The starting design is a 63-residue minibinder with two helices, set against a putative ATP/GTP binding protein from Streptomyces viridochromogenes. Every structure and effect described here is computed, not measured.

Target sequence: MCCAGSPPTRWHAAPDTHGGPVTRVGSGTVNDPSAKTSHEVDVAAHGEDGDGREALLGIGEAKWNDVMGAGHLERLRRIRTLLTTRGTATEATRPHCFSGAGFTDELHHLARNDPAIQLIDLTRLCHGE

Starting binder: DIESLFARMAALFIAFGPYTSESQELLRKFIQKIASFFKNGEKDEKKMEKIYDEFIRELKKVQ

Here is the predicted structure of the unmutated complex.
Amino acid sequence: MCCAGSPPTRWHAAPDTHGGPVTRVGSGTVNDPSAKTSHEVDVAAHGEDGDGREALLGIGEAKWNDVMGAGHLERLRRIRTLLTTRGTATEATRPHCFSGAGFTDELHHLARNDPAIQLIDLTRLCHGE
Amino acid sequence: DIESLFARMAALFIAFGPYTSESQELLRKFIQKIASFFKNGEKDEKKMEKIYDEFIRELKKVQ
């Protein structure tokens, strides 16, 4: 089951955060038949890539009380790879880590070296950037 | 639960940012209210959903 609903057009998406305009967002599940399991995705953002084609712009995990680390990022990267293997174009897909408790130094370092990685703490979440 | 609610807040960020100054203040107040709700051990999901719905209603007025 894919994303539910589309965002209202009267709100401005932040293109630098998502790499393009977001047209719908929701949660989802990605089946992994080779592992005989499924993976929950807290946030999946769809929108338009630079060519105007529908694209998966982001996948995200949200944790209220947990400090997020490199393991959370690696989980998102594995889900992105699974989607690629199943035929989804993921070249524009940015991993998003949302935490109410913050991020490890290792994760901050990884994000500094890879601008596709989005770390969203409570301050950034409230600001909308 | 709080994780489900936080995931919905993340969806707001992705769908609707950047926020106006009024929207940012509403979001800060909402976060404080929800944090206090869960700190006090409250588990009434209907009450939590009403708080979220009121927040969304107010946010739409100023965003």

The first helix makes most of the contacts. Binder Ile2 and Glu3 sit by target Trp64, while binder Phe6, Ala10, Phe13 and Ile14 gather around target Phe98. The second helix reaches the target helix running from Leu122 to Cys126. Each round edits the baseline, the best design so far.

If you put serine in place of binder Leu27, predicted binding stays about the same. Leucine rests on target Leu125 and Cys126, whereas serine makes no steady contact. That packing seems dispensable, or is offset by new contacts at binder Pro18 and Tyr19. The baseline stands.

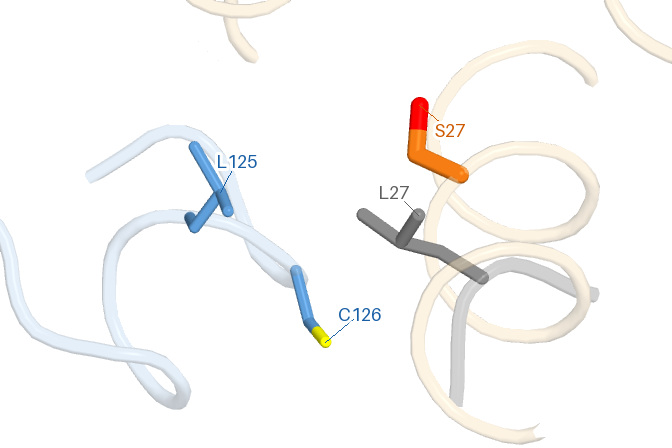
Serine in place of Leu27 near target Leu125 and Cys126, with the old side chain gray, the new one orange and target residues blue. Here and below, any dashes link polar atoms that lie close in one sampled model; only those that persist from model to model count as bonds in the text.

The variant with methionine in place of binder Gln63 is predicted to lose affinity. This terminal glutamine lies against target Trp11. The variant cannot be placed reliably, so contacts offer no explanation, and glutamine stays.

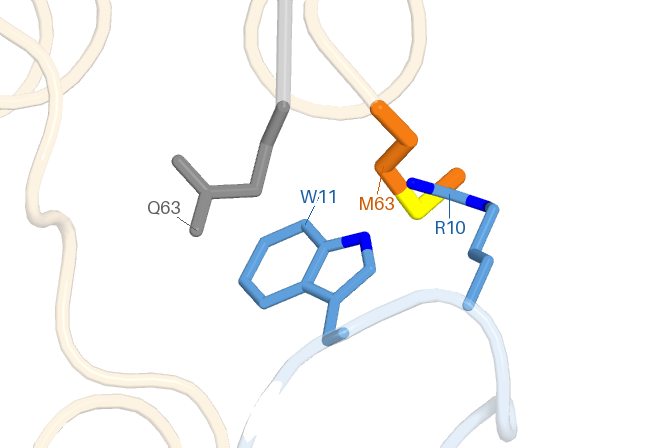
Methionine in place of Gln63, laid onto the earlier pose near target Arg10 and Trp11.

Once the binder has lysine in place of Ala11 and leucine in place of Pro18, it is predicted to bind more tightly. Alanine touches only target Val25, but the longer lysine also reaches Gly26 and Val43 and hydrogen-bonds to Ser27. Position 18 trades target His12 for Thr23. The pose shifts, and binder Gln32 gains a hydrogen bond to the backbone of target Cys126. Neither edit can be credited alone, and both enter the baseline.

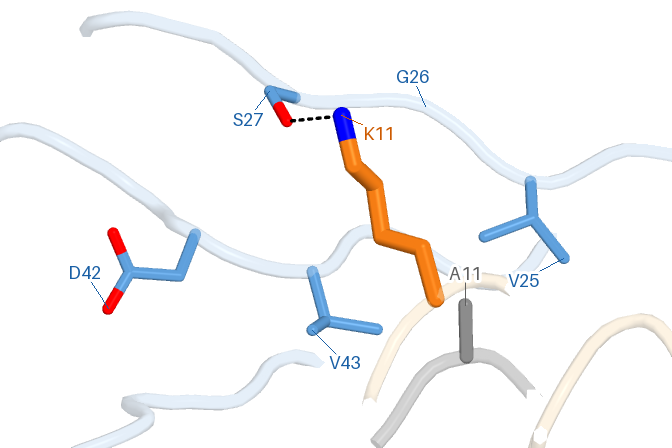
Lysine in place of Ala11, with target Val25, Gly26, Ser27 and Val43.

In the model, leucine in place of binder Phe13 appears to leave binding far weaker. The ring lies against target Ile120, Arg124, Leu125 and Gly128, and with leucine no dependable pose emerges. A smaller, branched side chain probably cannot span this surface, so phenylalanine stays.

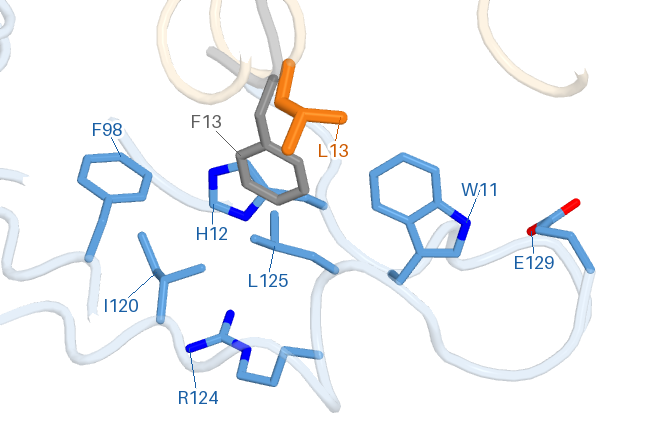
Leucine in place of Phe13, with target Ile120, Arg124 and Leu125.

The next round puts arginine in place of binder Ala7 and tyrosine in place of Ile14, and predicted binding is impaired. Arginine meets target Asp42, as alanine does. Tyrosine keeps isoleucine's contacts with target His18, Val25, Val43 and Phe98, extends to Ala44 and Ala45, and hydrogen-bonds to His96. However, binder Phe6 loses target Leu125, and the bond from binder Gln32 disappears. Added bulk may unsettle the fit elsewhere, and neither edit is kept.

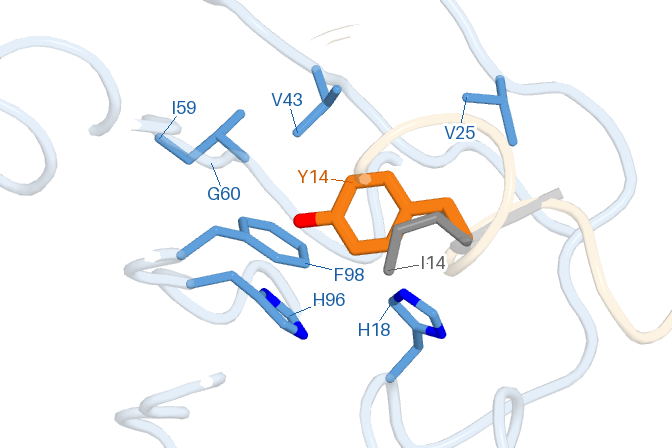
Tyrosine in place of Ile14, with target His18, Val25, Val43, His96 and Phe98.

Phenylalanine in place of binder Tyr19, together with methionine in place of Lys39, greatly strengthens predicted binding. Neither ring at position 19 has a steady target contact. Lysine only grazes the target, whereas methionine settles against Cys2, Leu122 and Thr123. A flexible, uncharged side chain plausibly suits this largely nonpolar patch, though the two edits are not tested apart. Both join the baseline.

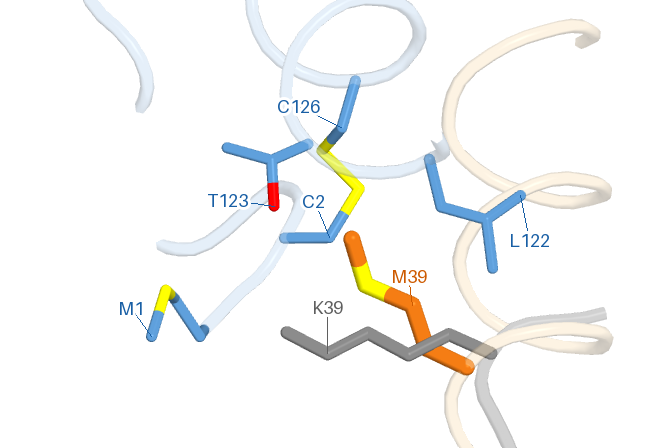
Methionine in place of Lys39, with target Cys2, Leu122 and Thr123.

If you put leucine in place of binder Phe13 and tyrosine in place of Phe38, predicted binding falls sharply. In the baseline, Phe13 now also touches target Trp11, and Phe38 lies against target Trp64 and Leu122. The variant has no reliable pose. The leucine edit is very costly by itself on the earlier baseline, so this round says little about tyrosine. Both are discarded.

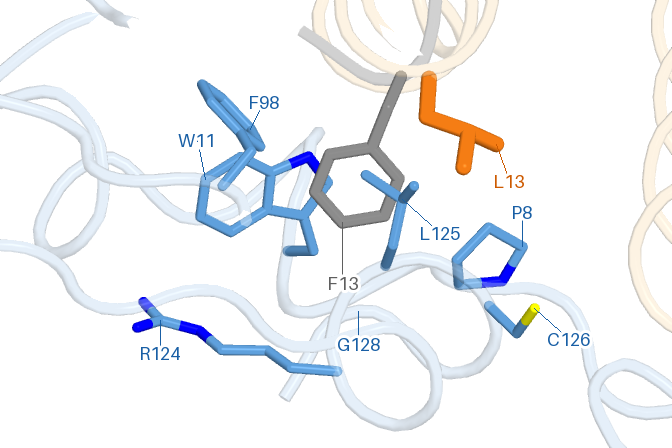
Leucine in place of Phe13, with target Trp11, Arg124, Leu125 and Gly128.

The variant with tyrosine in place of binder Ile2 and histidine in place of Ile14 is expected to lose much of its affinity. Tyrosine keeps the contact with target Trp64. Histidine adds target His18, Ala45 and His96 to isoleucine's partners, while binder Phe6 loses target Gly100. The patch formed by target Val25, Val43 and Phe98 may prefer an aliphatic side chain to a ring with a polar group, but the accompanying edits leave this uncertain. The baseline stands.

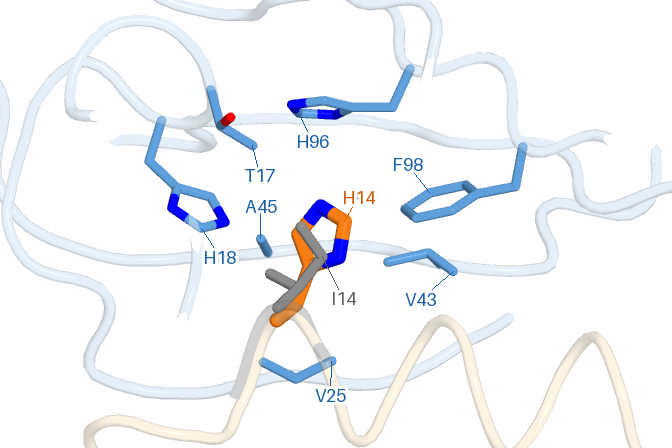
Histidine in place of Ile14, with target Val25, Val43, His96 and Phe98.

Once the binder has lysine in place of Gln32, it is predicted to bind more loosely. Glutamine touches target Cys3 and Cys126 and hydrogen-bonds to the latter's backbone. Lysine merely touches Cys126, and binder Met39 loses target Thr123. The neutral amide seems to help seat the second helix, and it stays.

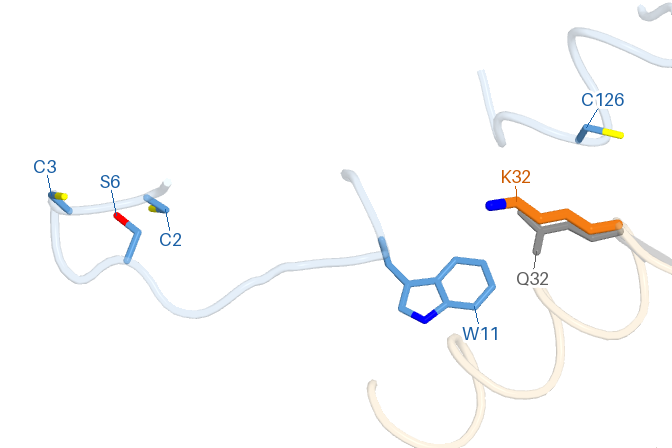
Lysine in place of Gln32, with target Cys3 and Cys126.

In the model, serine in place of binder Phe6 and leucine in place of Ile31 appear to make a far poorer binder. Leucine keeps isoleucine's contacts with target Trp11 and Leu125. Serine forms hydrogen bonds with target Trp64 but gives up the ring's packing against Lys63, Phe98, Ser99, Gly100 and Leu125. Binder Ile2 and Glu3 also stop packing against that tryptophan. Emptying the ring's pocket is the likelier cause, and both edits are dropped.

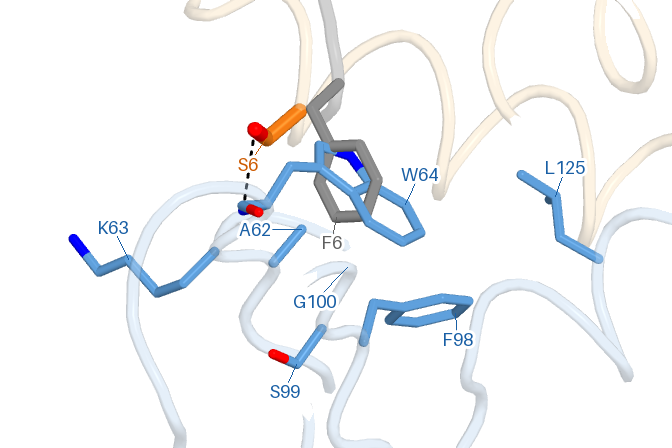
Serine in place of Phe6, with target Trp64, Phe98, Gly100 and Leu125.

Another round puts serine in place of binder Phe16 and lysine in place of Gln32, and predicted binding declines. Serine keeps target Trp11 but loses His12, and lysine again lacks the bond to target Cys126. Binder Glu3 also comes close to the like charge of target Asp66. Lysine alone causes a comparable setback, so serine's effect is unclear. Neither is kept.

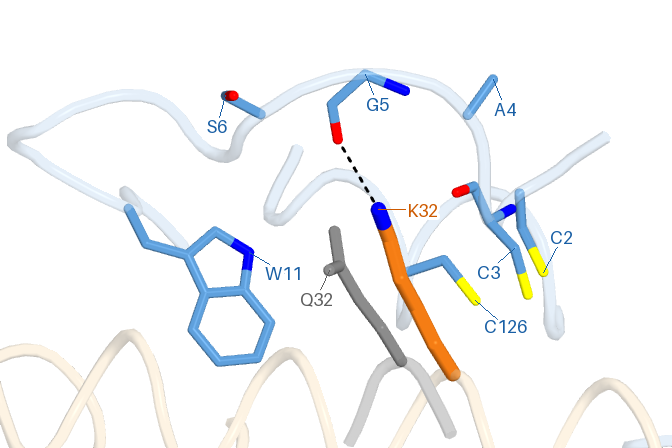
Lysine in place of Gln32, with target Cys2, Cys3 and Cys126.

Threonine in place of binder Arg28, together with tyrosine in place of Phe38, greatly weakens predicted binding. Position 28 still touches target Trp11. Tyrosine retains target Trp64 and Leu122 and hydrogen-bonds to the backbone of Gly100, which binder Phe6 no longer touches. The hydroxyl may intrude on the neighboring ring's site, though the shortened side chain at position 28 could also be responsible. The baseline stands.

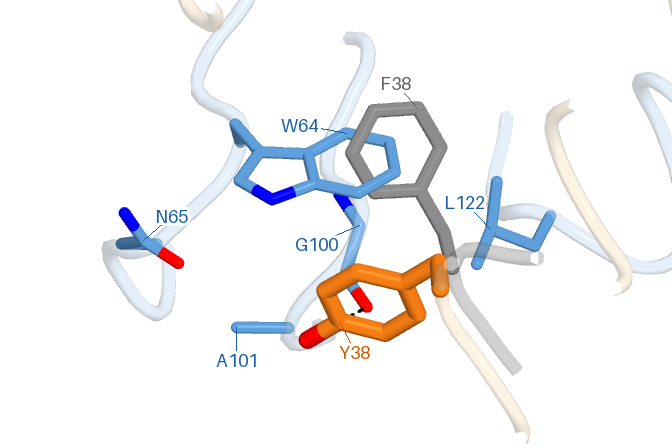
Tyrosine in place of Phe38, with target Trp64, Gly100 and Leu122.

If you put valine in place of both binder Phe13 and Met39, predicted binding drops steeply. Val13 touches target Trp11, His12 and Leu125 but misses Ile120, Arg124 and Gly128. Val39 loses target Cys2 and Thr123 and scarcely reaches Leu122. Valine is hydrophobic but apparently too short for either site, and neither edit is kept.

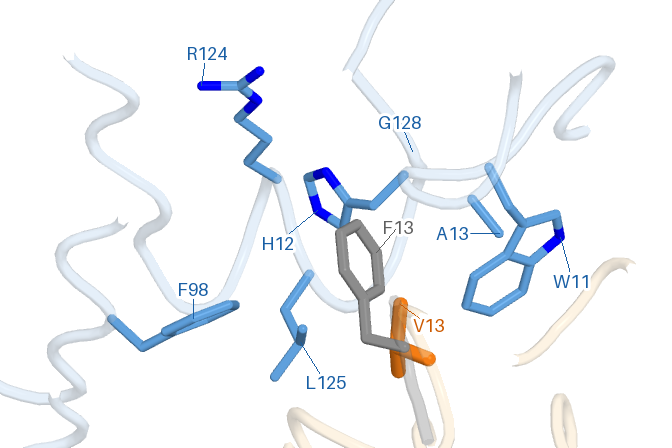
Valine in place of Phe13, with target Trp11, His12, Arg124 and Leu125.

The variant with phenylalanine in place of binder Glu3 and leucine in place of Met39 is predicted to lose a great deal of affinity. Phenylalanine lies against target Trp64 and Asn65 but cannot reproduce glutamate's hydrogen bonds to the tryptophan. Leucine keeps target Cys2 and Leu122 but falls short of Thr123. Either loss could matter, and both edits are dropped.

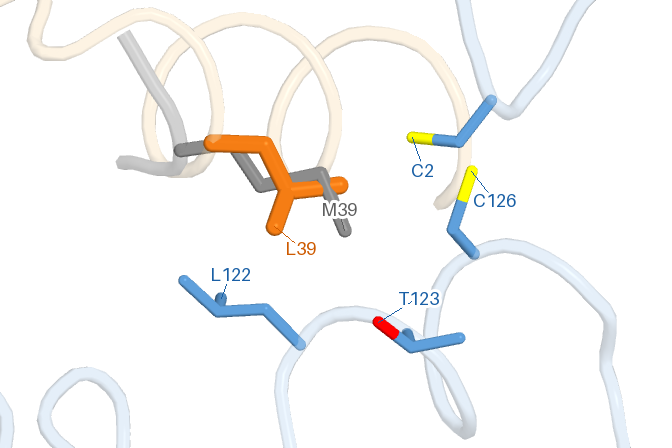
Leucine in place of Met39, with target Cys2, Leu122 and Thr123.

Once the binder has tyrosine in place of Phe16 and glutamate in place of Ser36, its modelled grip loosens. The ring keeps target Trp11 and exchanges His12 for Ala13 and Pro15. Serine only brushes target Cys2 and Cys3, while glutamate reaches Met1. Binder Lys11 loses its bond to target Ser27, but the contacts give no clear cause. The baseline stands.

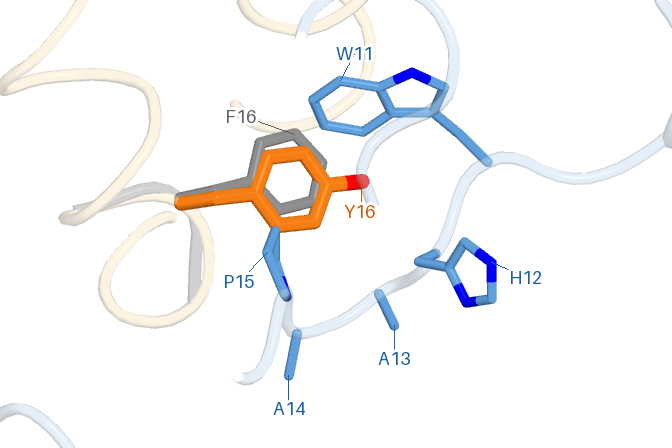
Tyrosine in place of Phe16, with target Trp11, His12, Ala13 and Pro15.

In the model, glycine in place of binder Ala10 and alanine in place of Leu18 appear to leave binding much weaker. Position 10 nearly loses target Phe98, while position 18 loses target Thr23 and retains only slight contact with Val22. Both edits remove nonpolar surface, and glycine may also destabilize the helix. Neither is kept.

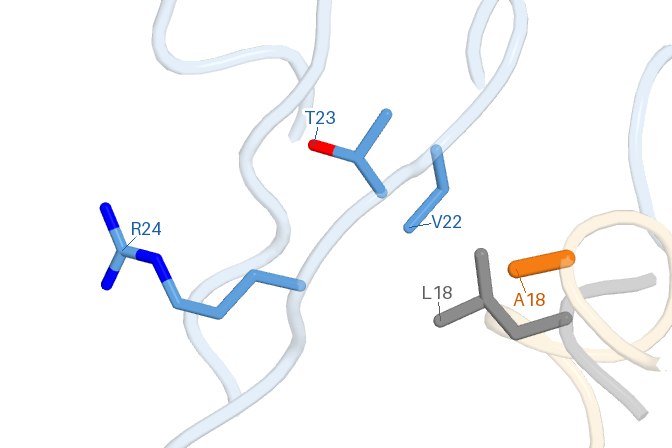
Alanine in place of Leu18, with target Val22 and Thr23.

The binder next receives glutamine in place of Glu3, and predicted binding is enhanced. Glutamate touches target Lys63 and Trp64, hydrogen-bonding to the tryptophan and its backbone. Glutamine still packs against Trp64 and bonds to the backbones of both Ala62 and Trp64. An amide can donate as well as accept hydrogen bonds, and shedding a negative charge may help near target Asp42 and Asp66. The edit enters the baseline.

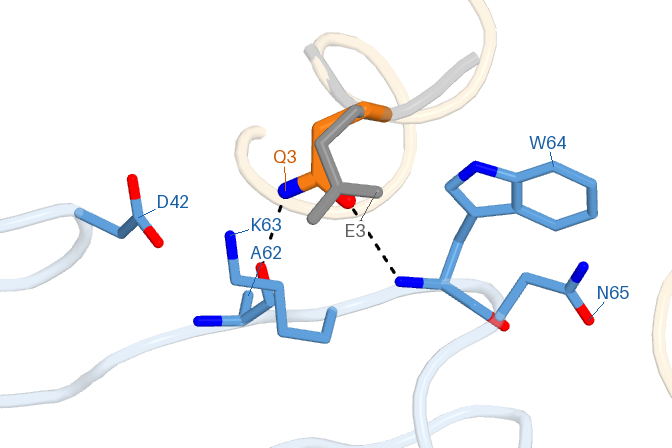
Glutamine in place of Glu3, with target Ala62, Lys63 and Trp64.

This design is the best overall, with a confidently modelled interface and far stronger predicted binding than the start. It carries Gln3, Lys11, Leu18, Phe19 and Met39.

Final binder: DIQSLFARMAKLFIAFGLFTSESQELLRKFIQKIASFFMNGEKDEKKMEKIYDEFIRELKKVQ

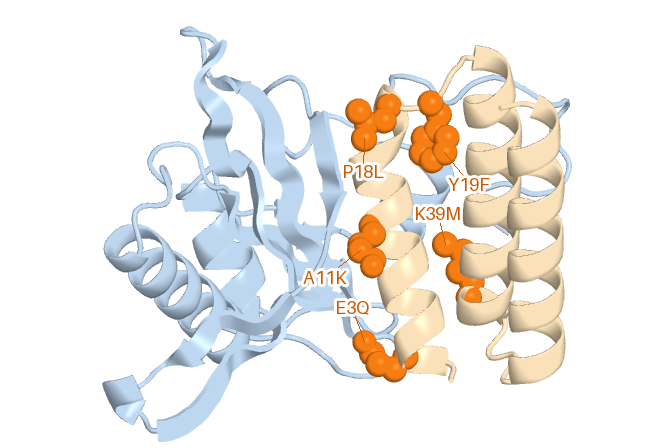
The final complex, with the target pale blue, the binder pale orange and the changed side chains as orange spheres.

The predictions favor a hydrophobic core built on binder Phe6 and Phe13, which lie against target Phe98, Leu125 and their neighbors. Evidence from a single edit supports Phe13, while paired edits support Phe6, along with Ala10, Ile14 and Phe38 nearby. At the margins, the predictions favor a long nonpolar methionine at binder position 39, against target Cys2, Leu122 and Thr123, and the pairing of binder Lys11 and Leu18 along the target stretch from Val22 to Gly26. They also favor neutral amides at binder positions 3 and 32, bonding to exposed target backbone. Binder position 27 tolerates serine in the starting pose. The predictions argue against shrinking the core side chains, charging position 32 with lysine and, less certainly, placing rings with polar groups at positions 14 and 38, even where these add a hydrogen bond.